Scientist: The target is a type II toxin-antitoxin system RelE/ParE family toxin.

Target sequence: MEIRFYTLPSGGCPVEDYLDGLDARARDKTLRSVMLLREYGPLLREPDSKHLEDGIFELRTAVGGYAGRVLYFFRDGGTAVLTHGFAKRGRKTPRREIERAKRYRSDDLGREGFA

Starting minibinder: MKKRLTIKLENYTLEDLKNPKVVKELKRIIREAKKNGHVVGSITLPSNLSIEKAGEFMGRFLEIKRAAKKQ

All structures and binding effects here are computed predictions, not measurements.

Does the binder substitution Gly41Ala hurt or help binding?

Colleague: It helps, in the prediction. Gly41, in a binder loop, only grazes target Arg4, Phe5 and Thr7. Alanine rests against Arg4 and forms a backbone-to-backbone hydrogen bond with Phe5, although binder Leu45 loses contact with target Met35. The methyl group probably steadies the loop beside the target's strand. This candidate becomes the reference, the design that further substitutions build on.

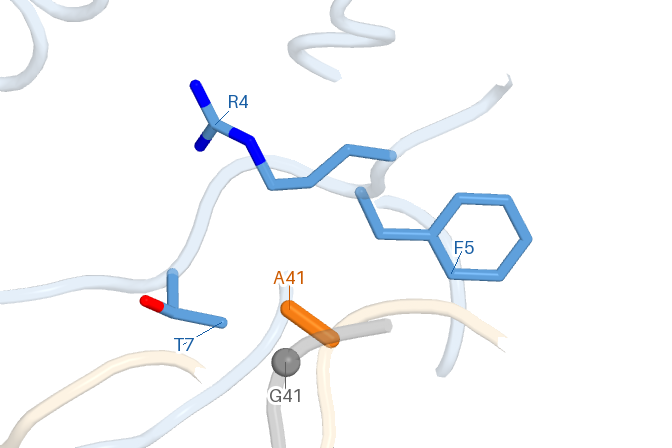
Gly41Ala beside target Arg4, Phe5 and Thr7, with the old side chain gray, the new one orange and target residues blue. Each close-up shows one of several predicted models, with close polar atoms joined by dashes; the text goes by what most predictions agree on, which may be fewer bonds.

Scientist: How does Ile51Pro compare with the reference in affinity?

Colleague: It is predicted to fall far short. Ile51, in the binder's third helix, nestles against Arg32, Met35, Leu36 and Glu39 on a target helix. Proline reaches only Leu36, so its compact ring seems to leave much of that surface uncovered.

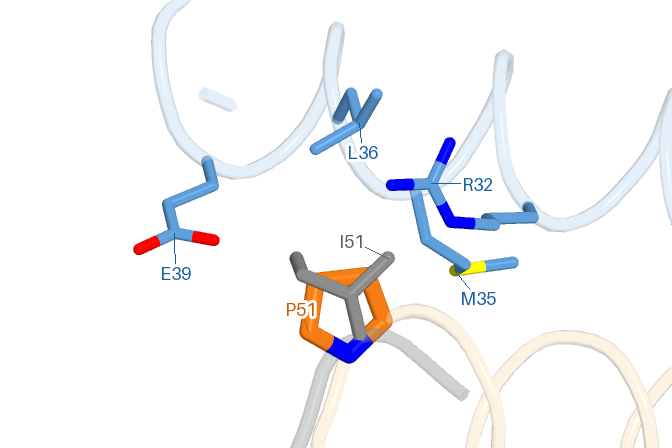
Ile51Pro with target Arg32, Met35, Leu36 and Glu39.

Scientist: True or false: Leu45Asp+Leu62Tyr would boost affinity.

Colleague: False; predicted affinity drops sharply. In the reference, the binder's loop residue Leu45 lies against target Arg38, and its helical Leu62 against target Phe5. The candidate cannot be placed reliably on the target, so its contacts are unknown. Either the new charge or the bulkier ring could disrupt nonpolar packing.

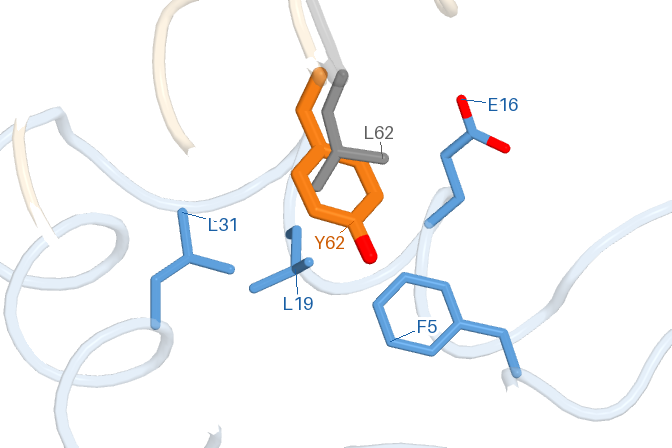
Leu62Tyr, overlaid on the reference pose, with target Phe5, Glu16, Leu19 and Leu31.

Scientist: Describe the predicted binding consequence of Lys3Tyr+Ala41Leu.

Colleague: Decline, and a large one. Binder strand position 3 makes no lasting contact as either residue. Leu41 loses the backbone hydrogen bond to target Phe5 and only brushes target Arg4 and Thr7, while binder Arg4 and Ser42 also come away from target Arg4. Leucine may be too big to let the backbones meet, though it is not tested alone.

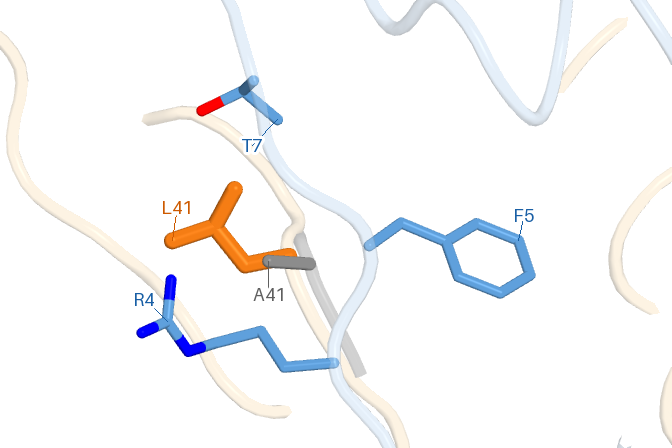
Ala41Leu with target Arg4, Phe5 and Thr7.

Scientist: How's binding affected by Arg4Pro?

Colleague: Positively, as modelled. The binder's Arg4, in its first strand, touches target Arg4 and forms a salt bridge with target Asp108, but sits near the like charges of target Arg4, Arg75 and Arg111. Proline hardly contacts the target, while binder Lys2 gains backbone hydrogen bonds to target Pro9 and Arg111. Less repulsion or a better-seated N-terminus may outweigh the lost salt bridge in this particular sequence. The proline is carried forward.

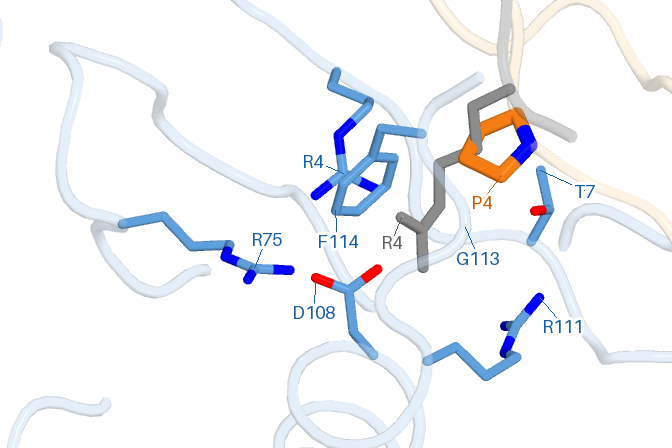
Binder Arg4Pro with target Arg4, Arg75, Asp108 and Arg111.

Scientist: Is Val39Lys harmful or helpful?

Colleague: Very harmful, the prediction suggests. Val39, in the binder's second strand, rests on target Thr7 and Gly11. Lysine keeps those contacts and hydrogen-bonds to the backbone of target Pro9, but binder Lys2 loses its hold on target Pro9, Gly11 and Arg111. The long side chain appears to displace the binder's own N-terminus.

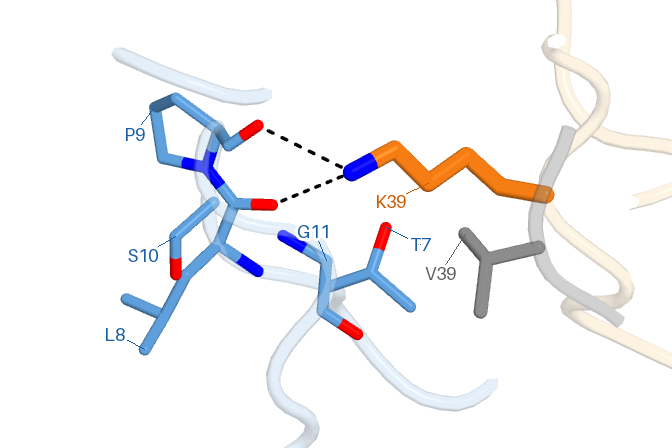
Val39Lys with target Thr7, Pro9 and Gly11.

Scientist: Does Val39His hurt or help?

Colleague: It hurts predicted binding badly. Histidine touches and hydrogen-bonds to target Thr7, yet binder Lys2 again loses its backbone bonds to target Pro9 and Arg111. A larger residue here seems to cost more nearby than it gains locally.

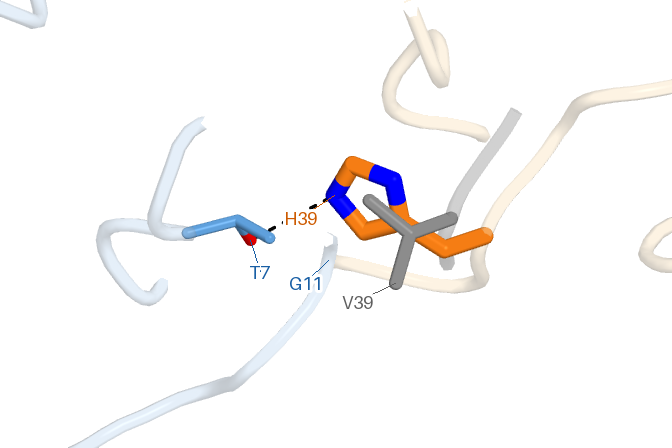
Val39His with target Thr7 and Gly11.

Scientist: How does Lys2Phe+Gly55Ala compare with the reference?

Colleague: It outperforms the reference in computed affinity. In the binder's N-terminal loop, Phe2 does what lysine does, lying against target Ser10 and Gly11 with backbone bonds to target Pro9 and Arg111. In the third helix, Gly55 only skims target Leu31 and Met35, whereas alanine settles against target Leu31 and Arg32. Alanine plausibly fills a gap and stabilizes the helix, but neither substitution is isolated. Both join the reference.

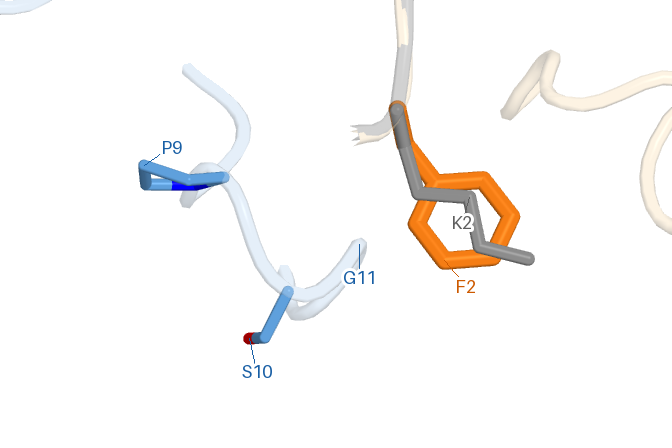
Lys2Phe with target Pro9, Ser10 and Gly11.

Scientist: True or false: Phe2Gln would raise affinity.

Colleague: False; predicted affinity stays level. Glutamine preserves the contacts with target Pro9, Ser10, Gly11 and Arg111, suggesting that this position works mainly through its backbone. Phe2 stays.

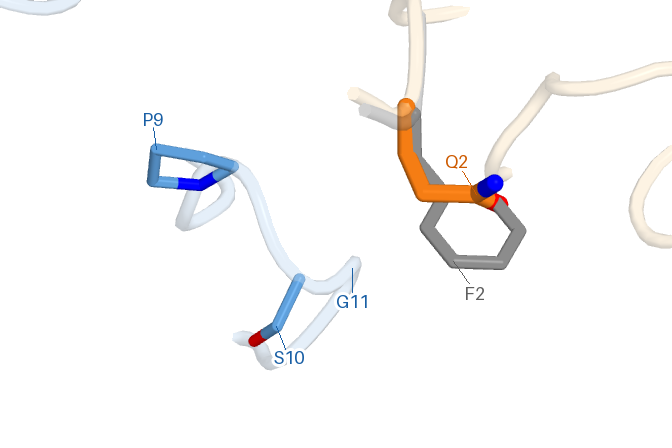
Phe2Gln with target Pro9, Ser10 and Gly11.

Scientist: What is the expected effect of Ile51Trp on binding?

Colleague: Decline. Tryptophan retains target Arg32 and Leu36 but gives up Met35 and Glu39. Its broad, flat ring probably fits this helical surface less well than branched isoleucine, despite being hydrophobic too.

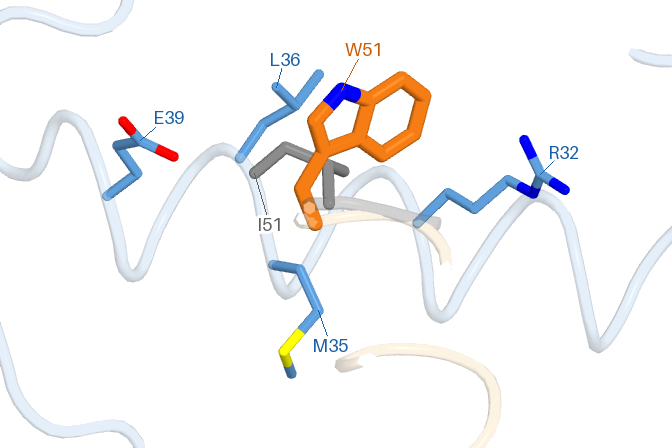
Ile51Trp with target Arg32, Met35, Leu36 and Glu39.

Scientist: How's binding affected by Arg66Ala?

Colleague: It isn't, really, in the prediction. Arg66, in the binder's third helix, has only glancing contact with target Glu16 and Asp20, and alanine has no steady contact. The charge seems dispensable, and the reference is unchanged.

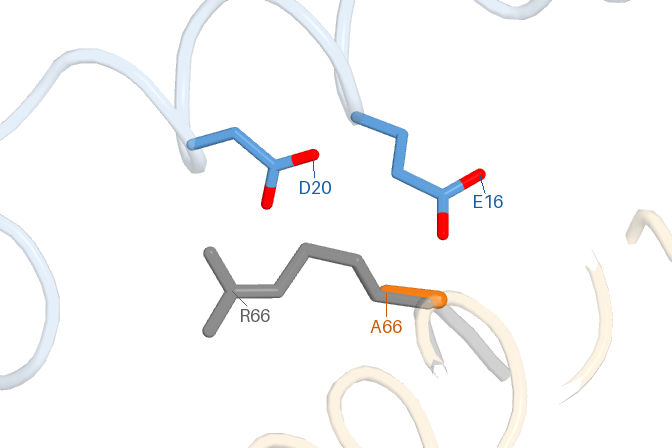
Arg66Ala with target Glu16 and Asp20.

Scientist: Is Phe2Ile harmful or helpful?

Colleague: Neither, as modelled. Isoleucine keeps the same backbone bonds and still lies against target Ser10 and Gly11. Binder Thr6 gains a hydrogen bond to target Glu2, and binder Arg66 a salt bridge to target Asp20, without evident benefit. Phe2 remains.

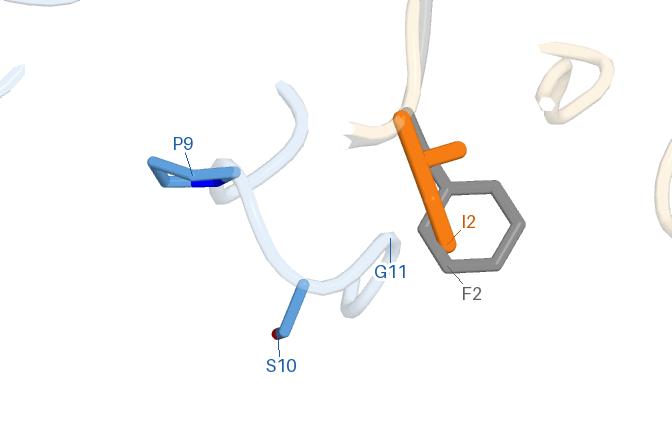
Phe2Ile with target Pro9, Ser10 and Gly11.

Scientist: Say whether Lys3Leu hurts or helps.

Colleague: Neither, by the prediction. Lysine at this binder strand position grazes target Gly113, and leucine grazes target Arg111. Neither seems engaged enough to matter, so Lys3 is kept.

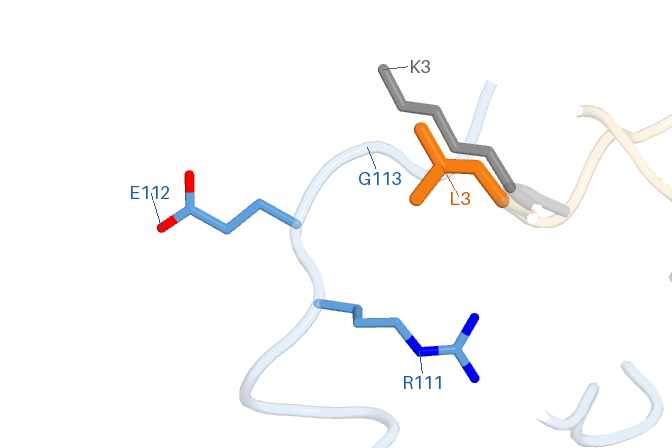
Lys3Leu with target Arg111, Glu112 and Gly113.

Scientist: How does the reversal Pro4Arg compare with the reference?

Colleague: It matches the reference closely in predicted affinity. Pro4 by now leans on target Phe114. Arginine recovers its contact with target Arg4 and its salt bridge to target Asp108, along with the nearby like charges. This time the backbone bonds of binder position 2 survive, which may explain why proline's earlier advantage does not reappear. Pro4 stays.

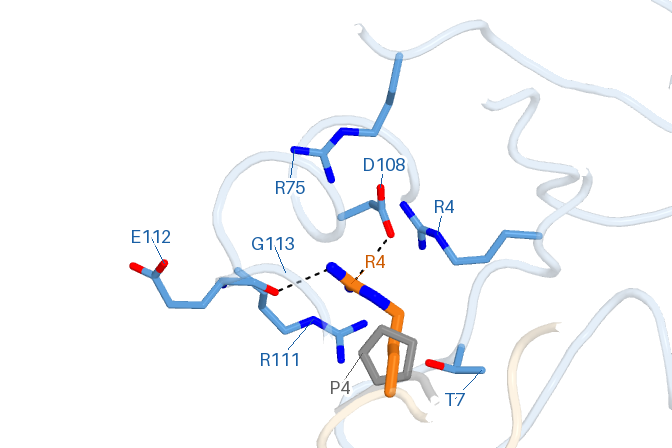
Binder Pro4Arg with target Arg4, Arg75, Asp108 and Arg111.

Scientist: True or false: Val39Asn would boost affinity.

Colleague: False; computed affinity holds steady. Asparagine keeps valine's contact with target Thr7 and adds a hydrogen bond to it, while binder Ala41 loses its packing against target Arg4. The binder's N-terminal backbone bonds persist, perhaps because asparagine is close to valine in size. Val39 is retained.

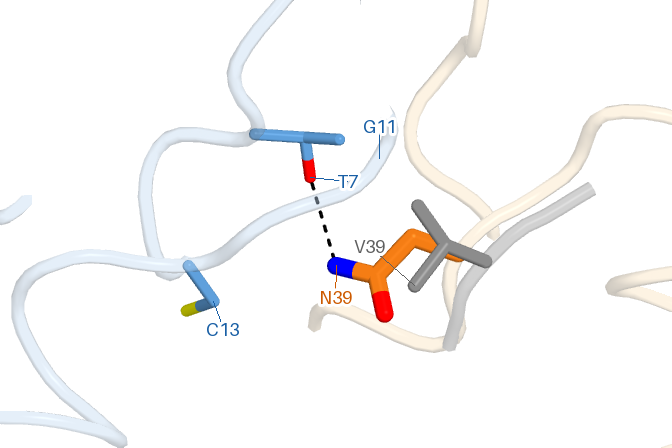
Val39Asn with target Thr7, Gly11 and Cys13.

Scientist: Give me a verdict on the predicted effect of Ala54Met.

Colleague: None. From the binder's third helix, both residues touch target Met35, and the longer side chain finds no new partner. Ala54 stays.

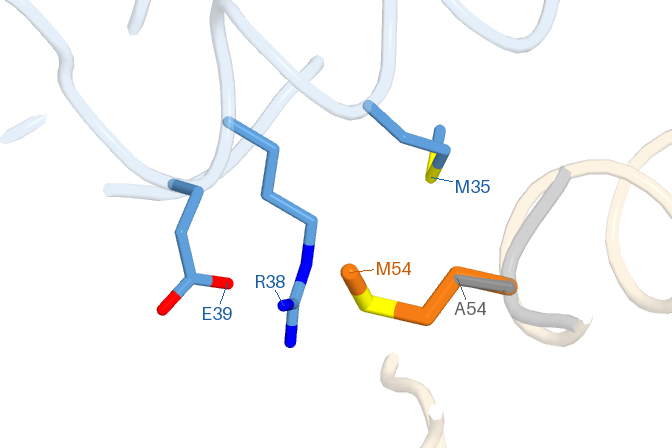
Ala54Met with target Met35, Arg38 and Glu39.

Scientist: How's binding affected by Val39His in the current reference?

Colleague: Negatively, according to the prediction. Histidine still meets target Thr7, but binder Met1 loses its contact with target Pro9, and binder Phe2 its backbone bond to that residue. Bulk at position 39 again appears to unsettle the N-terminus.

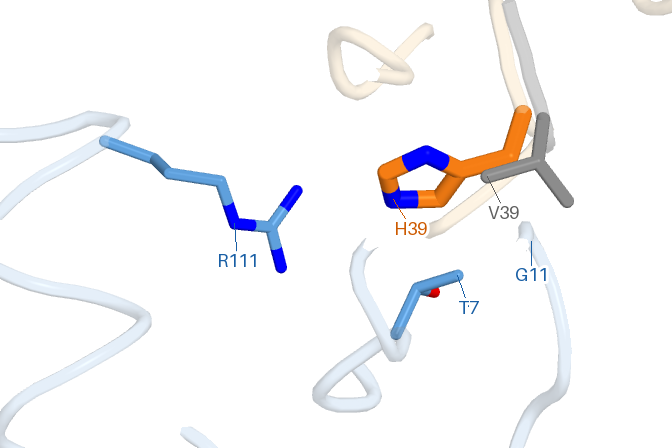
Val39His with target Thr7, Gly11 and Arg111.

Scientist: Is Phe2Leu+Met58Trp harmful or helpful?

Colleague: Neither, apparently, for modelled binding. Leu2 reproduces phenylalanine's contacts. In the binder's third helix, Trp58 keeps methionine's contact with target Met35 and also reaches target Ile3 and Phe5. However, binder Ser42 loses its hydrogen bond to target Glu2, and binder Ile51 its contact with target Glu39. Gains and losses may cancel, and neither substitution is adopted.

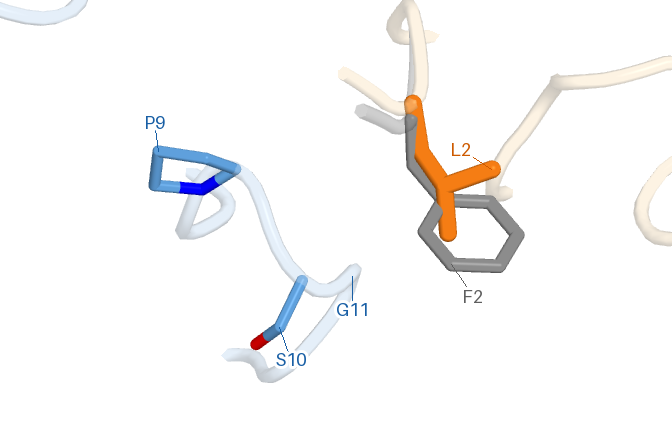
Phe2Leu with target Pro9, Ser10 and Gly11.

Scientist: Which design comes out best overall?

Colleague: The one carrying Lys2Phe+Arg4Pro+Gly41Ala+Gly55Ala, which has a confidently modelled interface and is predicted to bind far better than the start.

Final sequence: MFKPLTIKLENYTLEDLKNPKVVKELKRIIREAKKNGHVVASITLPSNLSIEKAAEFMGRFLEIKRAAKKQ

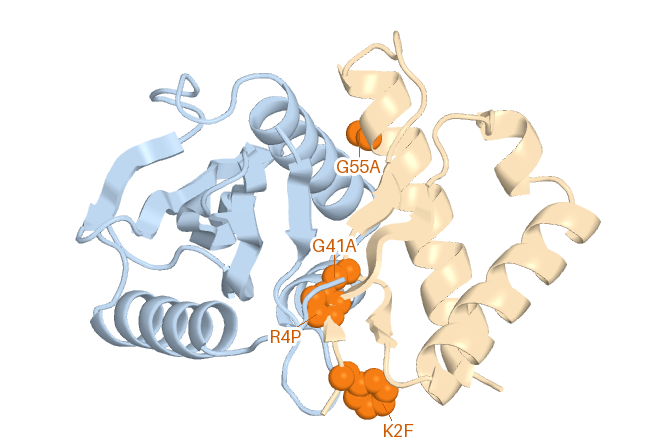
The whole final complex, with the target pale blue, the binder pale orange and side chains that differ from the start as orange spheres.

Scientist: What does this target want from a binder?

Colleague: The predictions favor close backbone contact, supported by modest side chains. Along the target's strand, binder Ala41 bonds to Phe5 and binder Ser42 to Glu2, with both resting on target Arg4. At the adjoining target loop, binder position 2 bonds to Pro9 through its backbone and accepts varied side chains. Position 39 does best compact, as valine or asparagine, against target Thr7.

On the target's helices, they favor well-fitted nonpolar residues: binder Ile51, Ala54, Ala55 and Met58 cover the patch around target Leu31, Arg32, Met35 and Leu36. Binder Glu52 and Lys65 form salt bridges with target Arg32 and Glu16, respectively, though their importance is untested.

They argue against lysine or histidine at binder position 39, proline or tryptophan at 51, probably bulk at 41, and replacing Leu45 and Leu62 together with aspartate and tyrosine. An added contact brings no predicted gain when it costs the backbone hydrogen bonds already in place.